Antibody Fv variants against the Pontibacter SpoIIAA-like protein

The target was a SpoIIAA-like protein from Pontibacter, possibly a single domain of it: MILLQNSILRLEYNPATDILQVRYPDLQRYHLSEIRHSLQIMVETIRNYDVRKLMLDARTTSIEIEEEENRQLTLELAGMLSKTRLTKVARVQPSDPEKESRAQRNIEAARKAGILNYEVGTFTTPEEALIWLKA

The starting Fv, numbered sequentially along each chain, was: VH: EVQLLESGGGLVQPGGSLRLSCAASGISSYIPIPIYWVRQAPGKGLEWIGSILNNEQSNTYYADSAKGRFTISRDNSKNTLYLQMNSLRAEDTAVYYCARGRPRRGGFLALWGQGTLVTVSS VL: DIQMTQSPSSLSASVGDRVTITCQASESVSTKVLAWYQQKPGKAPKLLIYRASSLESGVPSRFSGSGSGTDFTLTISSLQPEDFATYYCQQFNFDESPSVTFGGGTKVEIK

Folding the sequences together gives this model.
Amino acid sequence: MILLQNSILRLEYNPATDILQVRYPDLQRYHLSEIRHSLQIMVETIRNYDVRKLMLDARTTSIEIEEEENRQLTLELAGMLSKTRLTKVARVQPSDPEKESRAQRNIEAARKAGILNYEVGTFTTPEEALIWLKA
Amino acid sequence: EVQLLESGGGLVQPGGSLRLSCAASGISSYIPIPIYWVRQAPGKGLEWIGSILNNEQSNTYYADSAKGRFTISRDNSKNTLYLQMNSLRAEDTAVYYCARGRPRRGGFLALWGQGTLVTVSS
Amino acid sequence: DIQMTQSPSSLSASVGDRVTITCQASESVSTKVLAWYQQKPGKAPKLLIYRASSLESGVPSRFSGSGSGTDFTLTISSLQPEDFATYYCQQFNFDESPSVTFGGGTKVEIK
């Protein structure tokens, strides 16, 4: 069921698998406040439906903010997600060694901050991510 | 405290039209929670009529008994949900409830109005 | 659409009795989408159990829900005078045509 679809987010939830699929928003500096608000809506949706498994699909996401801004947003999101009952979060992104290296650094920063209460996986296709989320 | 209040029920002839309202006070509109119309004919069980999501698209869903005759809409400025009923039939006679979830209750019907009676008779 | 069949359609019981009401789905449903409601005459329904087994706030602990797949159960461990009502199960249908299905109801009457 599509719970929300706007210019920033798309939320699709399947209670049979308990997976929320999210199209991750484009990251643009002049829209950061709207992006943060939309991510708060996503987190409240996760709480409201007691979602346990999350897919963040960033395959079409453009990143037009600096790496430090992106790291801070990632830490903010991880902090919000740590206050839910999520057990697994899958990230789906294009195969790109530089983007993969940055994603791993951001995940490790969140892990070192002690705010990851769930497993995090990184994948290049939704099909791989779904297999892992269902396991 | 969140409350739902239906209004607009009454007596109408077959083939007529009626618009029901559901006023929803104290409800946050920023999370996508379905709002439902549910009816109950005298001495019968509960029947889902349709739903609307409080998202930007205001996606609506209808039971087969309602498709083509009933329309669900909302006015965000008034926190009000509407059920427009057209081509009414005797079998549409029922108490009509609006219902919705509340935080941590997803799509469950945690909050119910008191209902409004619609009587369709010749 | 998924059909929800409740059993029994009515029952008579005494205060203090253990009461069991069943709901059978025409196909398997997730516990995440299953609920039980109580309705007293002339009043709106009230949510009792959500996600098959979780108690709604303010619901007495004598109410419990269980089951999975196609078979779900509402149990009242020791019936009280205020529990005489009609009980409905309900599921969300999350297929391509989202819908909501209620069971036919179970009327619980005092013996």

All structures and binding outcomes here were predicted by computer, and none was measured.

VL K32N: predicted binding improved over the starting design. In CDR-L1, K32 had formed salt bridges with target D18 and D50 and a hydrogen bond to the D50 backbone, but it also lay near the positive charge of target R52. N32 instead hydrogen-bonded to the backbone of target loop residue A16. A short, neutral amide may have suited this mixed-charge patch better, although several VH contacts also rearranged. The variant became the baseline, the best design so far, on which further mutations were made.

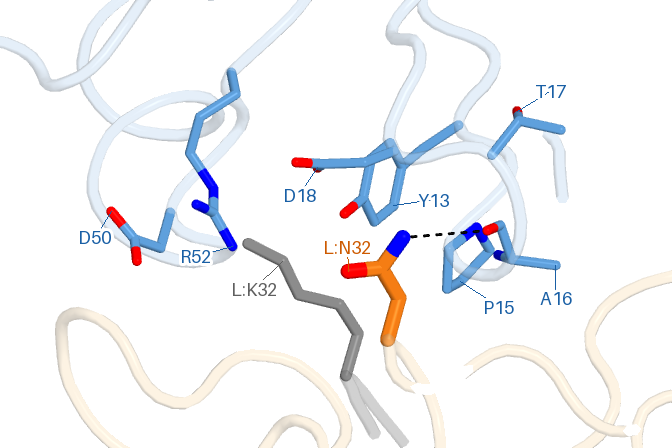
VL K32N beside target A16, D18, D50 and R52, with the old side chain in gray, the new one in orange and target residues in blue. Dashes in these pictures mark polar contacts in a single prediction; the text follows the consensus of the predictions, so the two can differ.

VH I31R was, in a word, worse than the baseline in predicted binding. I31, in CDR-H1, had packed against E44, T45 and N48 on the target helix. The Fv adopted a different pose, with R31 forming a salt bridge and a backbone hydrogen bond to target D50, close to R52. The new charge pair apparently did not compensate for leaving the helix, and the mutation was dropped.

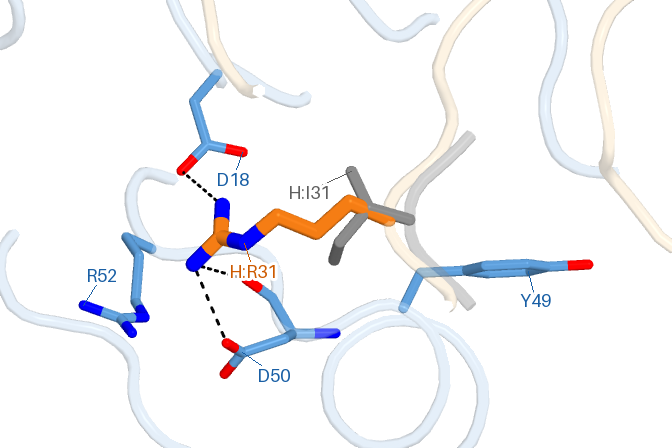
VH I31R near target D50 and R52, with the old binder laid onto the new pose.

If tested, VH R104L would be expected to come out far behind the baseline. R104, in CDR-H3, had made a main-chain hydrogen bond with target N48 while lying near the like-charged target R85. Leucine removed that charge, yet the complex could no longer be modelled reliably. Since the bond had not involved the side chain, the contacts did not explain the loss.

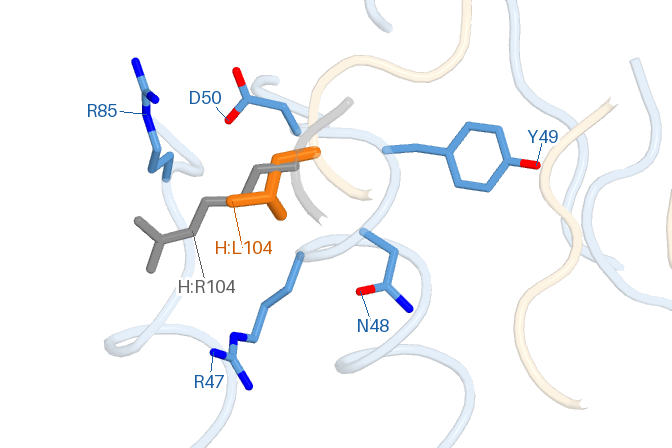
VH R104L beside target N48 and R85.

For VH G107T/VL V33K against the baseline, the prediction read worse. VH T107 packed on target Y49, which glycine had only grazed, but VL K33 gave up the valine's packing on target P15 and just brushed Y13. The pose shifted, and VH I31 lost target T45 and N48. A charged side chain was plausibly a poor partner for the nonpolar proline ring, though the two effects could not be separated. Neither mutation was kept.

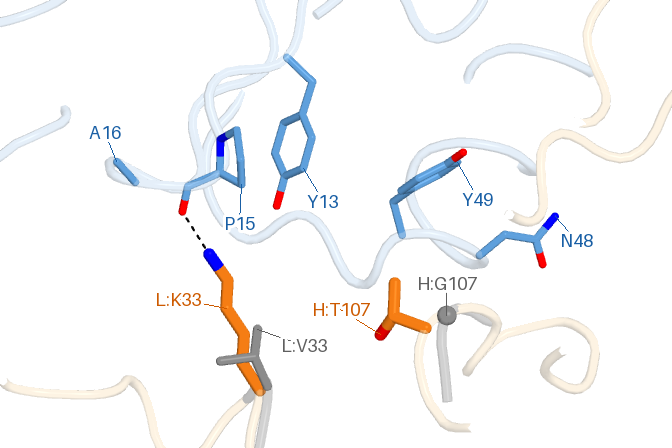
VH G107T/VL V33K near target Y13, P15 and Y49, with the old binder laid onto the new pose.

VH I33T/VL F94I: predicted binding deteriorated sharply versus the baseline, and no dependable pose emerged. VH I33 had only skimmed target N48 and Y49, whereas VL F94, in CDR-L3, had packed on target M1 and P15. Isoleucine may have been unable to cover both as the aromatic ring did, but the more polar threonine could also have contributed.

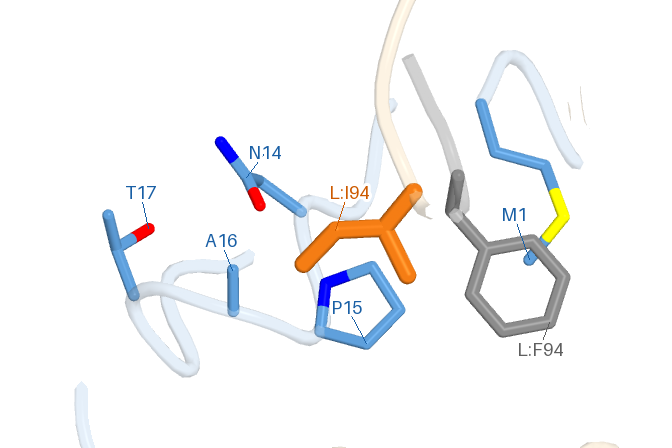
VL F94I near target M1 and P15, with the variant laid onto the earlier design's pose.

The one-word forecast for VH I33L was neutral. Leucine packed on target Y49 where isoleucine had made only glancing contact, and VH Q57 gained a hydrogen bond to the target Q5 backbone, while VH I31 lost its packing on target T45. These small changes seemed to cancel, suggesting that either aliphatic side chain fitted here. The baseline kept I33.

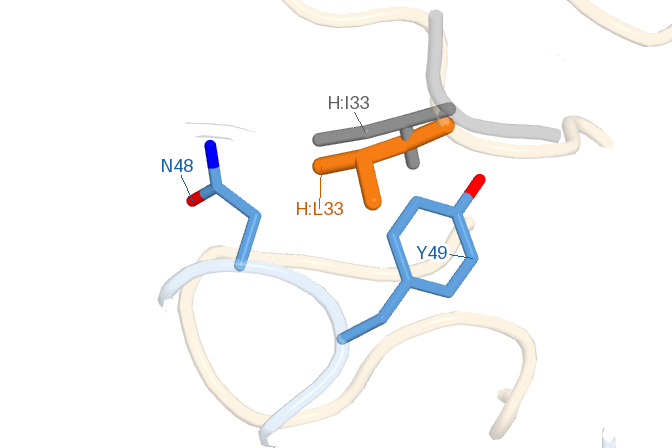
VH I33L beside target N48 and Y49.

In a test, VH G106L should fall far behind the baseline, according to the prediction. G106 had joined CDR-H3 to target N48 through a main-chain hydrogen bond, and with leucine the Fv could not be placed with confidence. Glycine permits close approach and backbone angles that other residues find costly, and the loop probably needed one or both at this position.

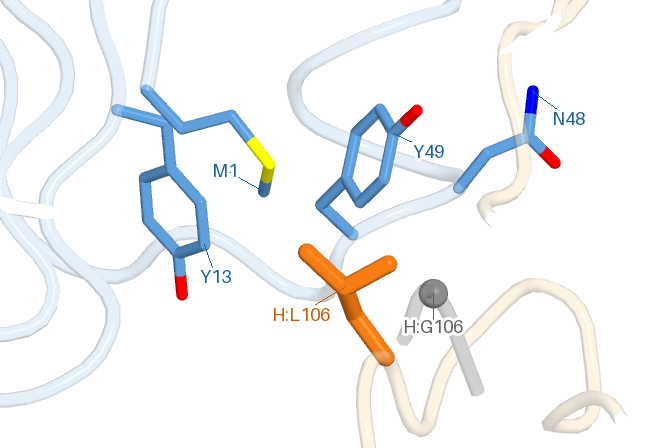
VH G106L beside target N48 and Y49.

VL R51S, set against the baseline, was computed to be far worse. R51, in CDR-L2, had formed a salt bridge with target D18 and hydrogen bonds to the backbone of target Y49 and D50. Serine had neither the reach nor the charge to link that strand to the end of the helix, which likely explained why the variant had no reliable binding pose.

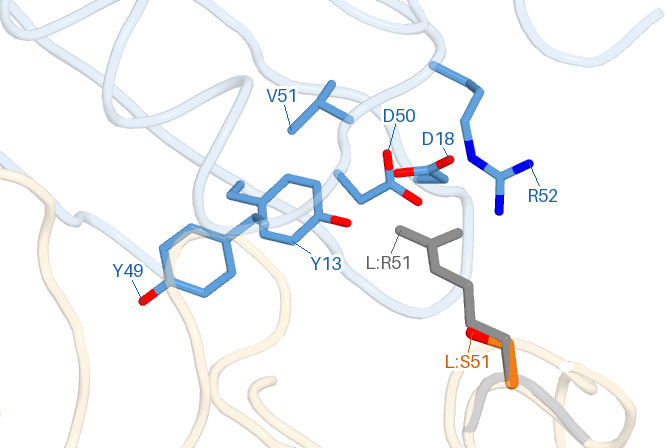
VL R51S near target D18, Y49 and D50, with the variant laid onto the earlier design's pose.

VL F94R: predicted binding fell steeply from the baseline. The phenylalanine's packing on target M1 and P15 was given up, and no convincing pose replaced it. Made alone, this mutation showed that the position was sensitive in its own right. Together with the earlier isoleucine variant, it suggested that this nonpolar patch favored a broad hydrophobic ring.

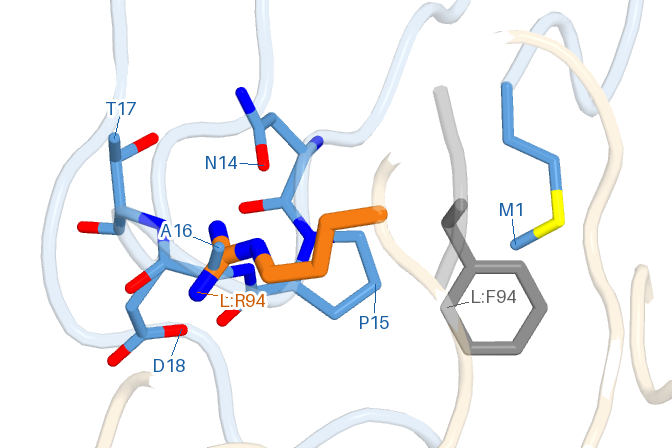
VL F94R near target M1 and P15, with the variant laid onto the earlier design's pose.

Summed up briefly, VH P103S was predicted to be much worse than the baseline. P103 had made only slight contact with target N48, yet the serine variant gave no trustworthy complex. So light a contact could not account for this. Serine may have removed proline's restraint on CDR-H3 without offering any interaction in return.

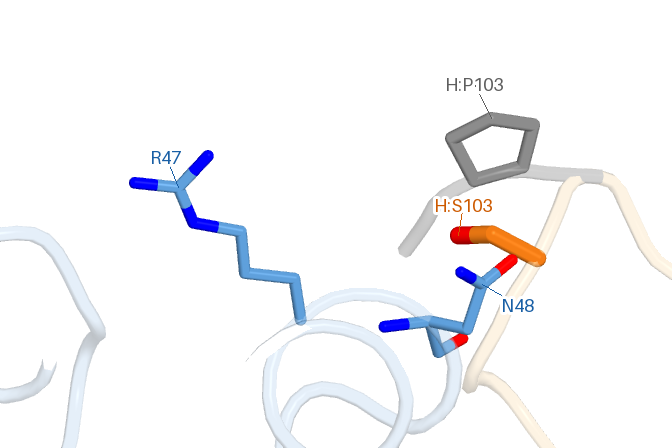
VH P103S near target R47 and N48, with the variant laid onto the earlier design's pose.

Put to the test, VL N32V would be expected to trail the baseline by a wide margin. N32 had hydrogen-bonded to the target A16 backbone, and with valine the predicted pose became unreliable. Valine is close to asparagine in size but is branched near the main chain and has no polar side-chain group, so it was probably ill suited to this polar stretch of the target.

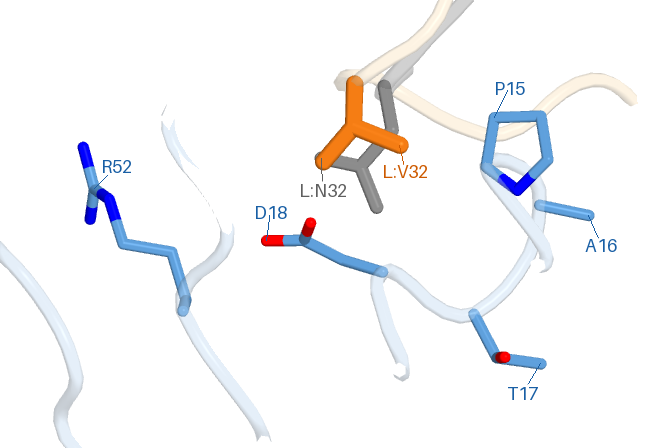
VL N32V beside target A16, T17 and D18.

The computed comparison of VL F92Q with the baseline came back worse. F92, in CDR-L3, had packed on target P15, while glutamine found no persistent contact with the target. VH Q57 gained a hydrogen bond to the target Q5 backbone, but this apparently did not offset the lost packing. Aromatic rings stack well against proline, and F92 was retained.

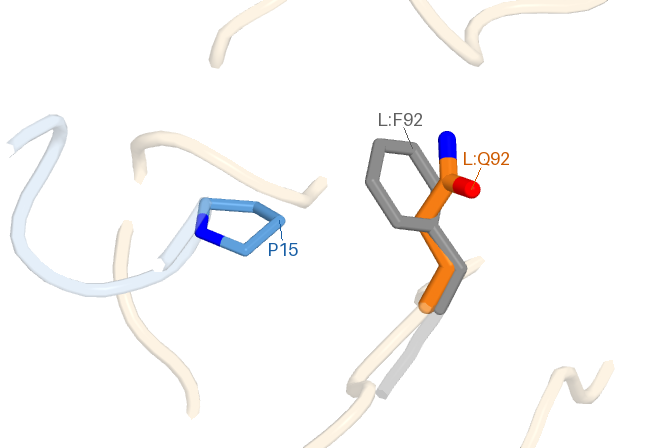
VL F92Q beside target P15.

VH R102S/VL N32F: modelled binding weakened greatly versus the baseline. VH position 102 only grazed target N48 with either side chain. VL F32 packed on target T17 and D18 but lost the hydrogen bond to the A16 backbone. That fitted the valine result, with a nonpolar residue again replacing the amide, although R102S might have disturbed CDR-H3 as well. Both mutations were discarded.

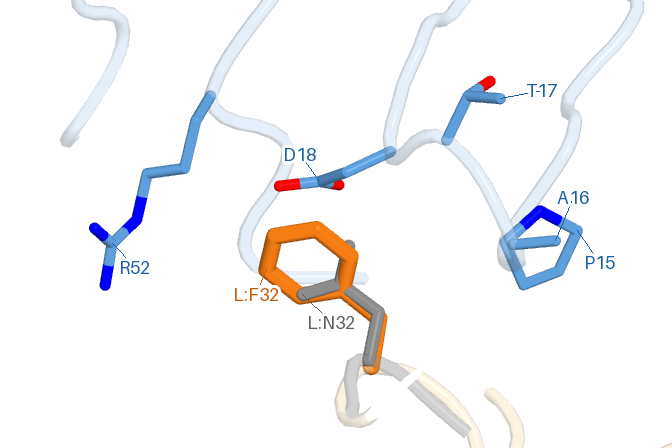
VL N32F beside target A16, T17 and D18.

The short verdict on VH R104S was far worse predicted binding than the baseline. The main-chain hydrogen bond at this position moved from target N48 to R47, hinting that the loop sat differently against the helix. Serine, like leucine, removed the charge near target R85, so relieving that repulsion was evidently not sufficient.

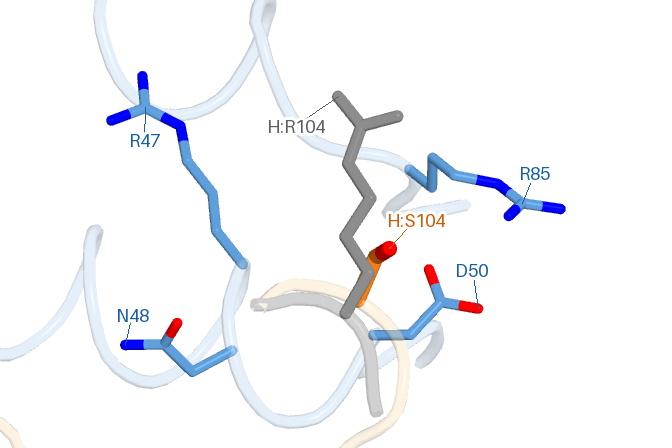
VH R104S beside target R47, N48 and R85.

If tested, VH R104G would be predicted to come out ahead of the baseline. Glycine kept the main-chain hydrogen bond with target N48 and shed the charge near target R85, while VL R51 gained a salt bridge with target D50. Because leucine and serine had fared so poorly, the gain probably depended on glycine's backbone freedom, though why arginine had been tolerated remained unclear. This variant became the baseline.

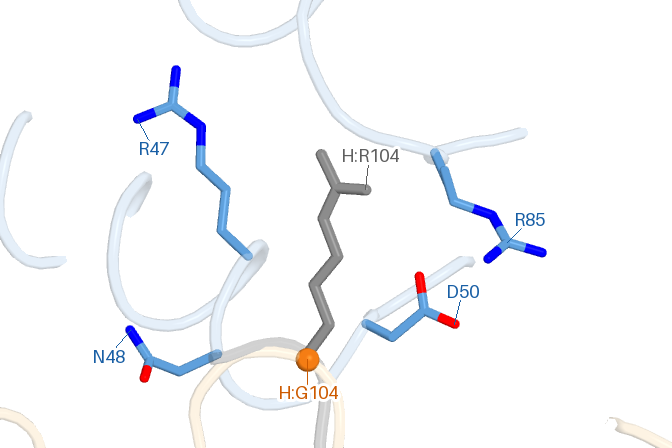
VH R104G beside target R47, N48 and R85.

For VH P34L/P103R against the new baseline, the prediction read better. VH L34 remained at the fringe, brushing target Y49. VH R103 went from proline's faint contact with target N48 to a salt bridge with E44 and packing on R47, despite sharing the latter's charge. Packing on target T45 also passed from VH I31 to VH P32. The salt bridge, which serine could not have offered, was a plausible source of the gain, but neither mutation was tried alone. Both were carried forward.

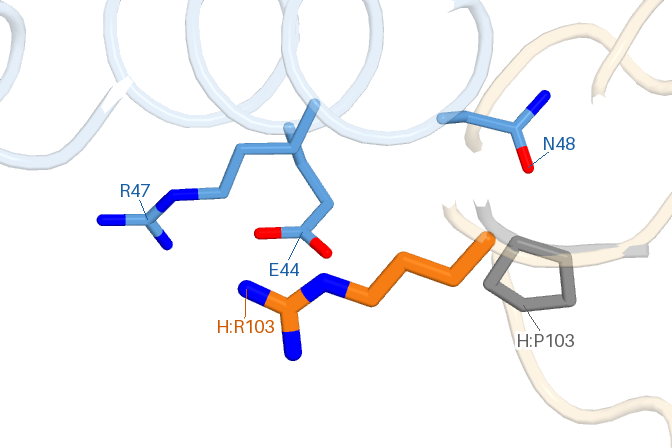
VH P103R beside target E44, R47 and N48.

VH R105I: predicted binding deteriorated versus the baseline. R105 had made a main-chain hydrogen bond with target N48, whereas I105 lost that bond and made only marginal contact. Isoleucine's branching next to the backbone may have pushed the loop away from the shape the bond required. R105 was kept.

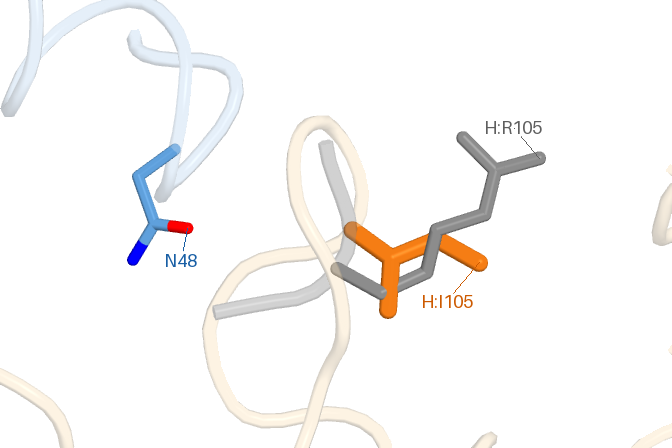
VH R105I beside target N48.

The best design overall combined VL K32N with VH P34L/P103R/R104G. It had a confidently modelled interface and far better predicted binding than the starting Fv.

Its sequence was: VH: EVQLLESGGGLVQPGGSLRLSCAASGISSYIPILIYWVRQAPGKGLEWIGSILNNEQSNTYYADSAKGRFTISRDNSKNTLYLQMNSLRAEDTAVYYCARGRRGRGGFLALWGQGTLVTVSS VL: DIQMTQSPSSLSASVGDRVTITCQASESVSTNVLAWYQQKPGKAPKLLIYRASSLESGVPSRFSGSGSGTDFTLTISSLQPEDFATYYCQQFNFDESPSVTFGGGTKVEIK

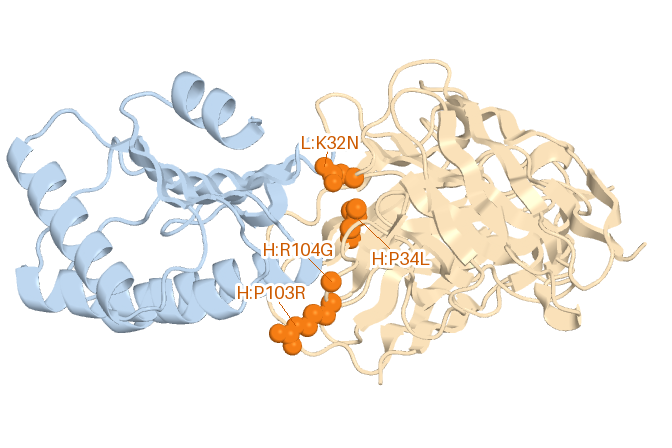
The whole final complex, with the target in pale blue, the Fv in pale orange and the side chains that differ from the start as orange spheres.

On this target, the predictions favored a CDR-H3 that met the end of the helix through its main chain, with VH G104, R105 and G106 all hydrogen-bonding to target N48. Glycine did best at VH 104 and 106, and arginine was preferred to isoleucine at 105. VH R103 paired with target E44, though its benefit was seen only alongside VH P34L. VH I31 supplied aliphatic packing on the helix, and VH 33 accepted isoleucine or leucine. Contacts from VH P32, L53, N55 and Q57 to the target's N-terminal strand were present in the final model, but those positions were never varied.

In VL, the predictions favored the aromatic F92 and F94 on the target's M1 and P15 patch, probably helped by the nonpolar V33. They also favored a small polar asparagine at VL 32 for the target A16 backbone, and the long, positive VL R51 for target D18 and D50. They weighed against polar or charged residues facing target P15, nonpolar residues at VL 32, arginine at VH 31, shortening VL R51, serine at VH 103 or 104, and leucine at VH 104 or 106.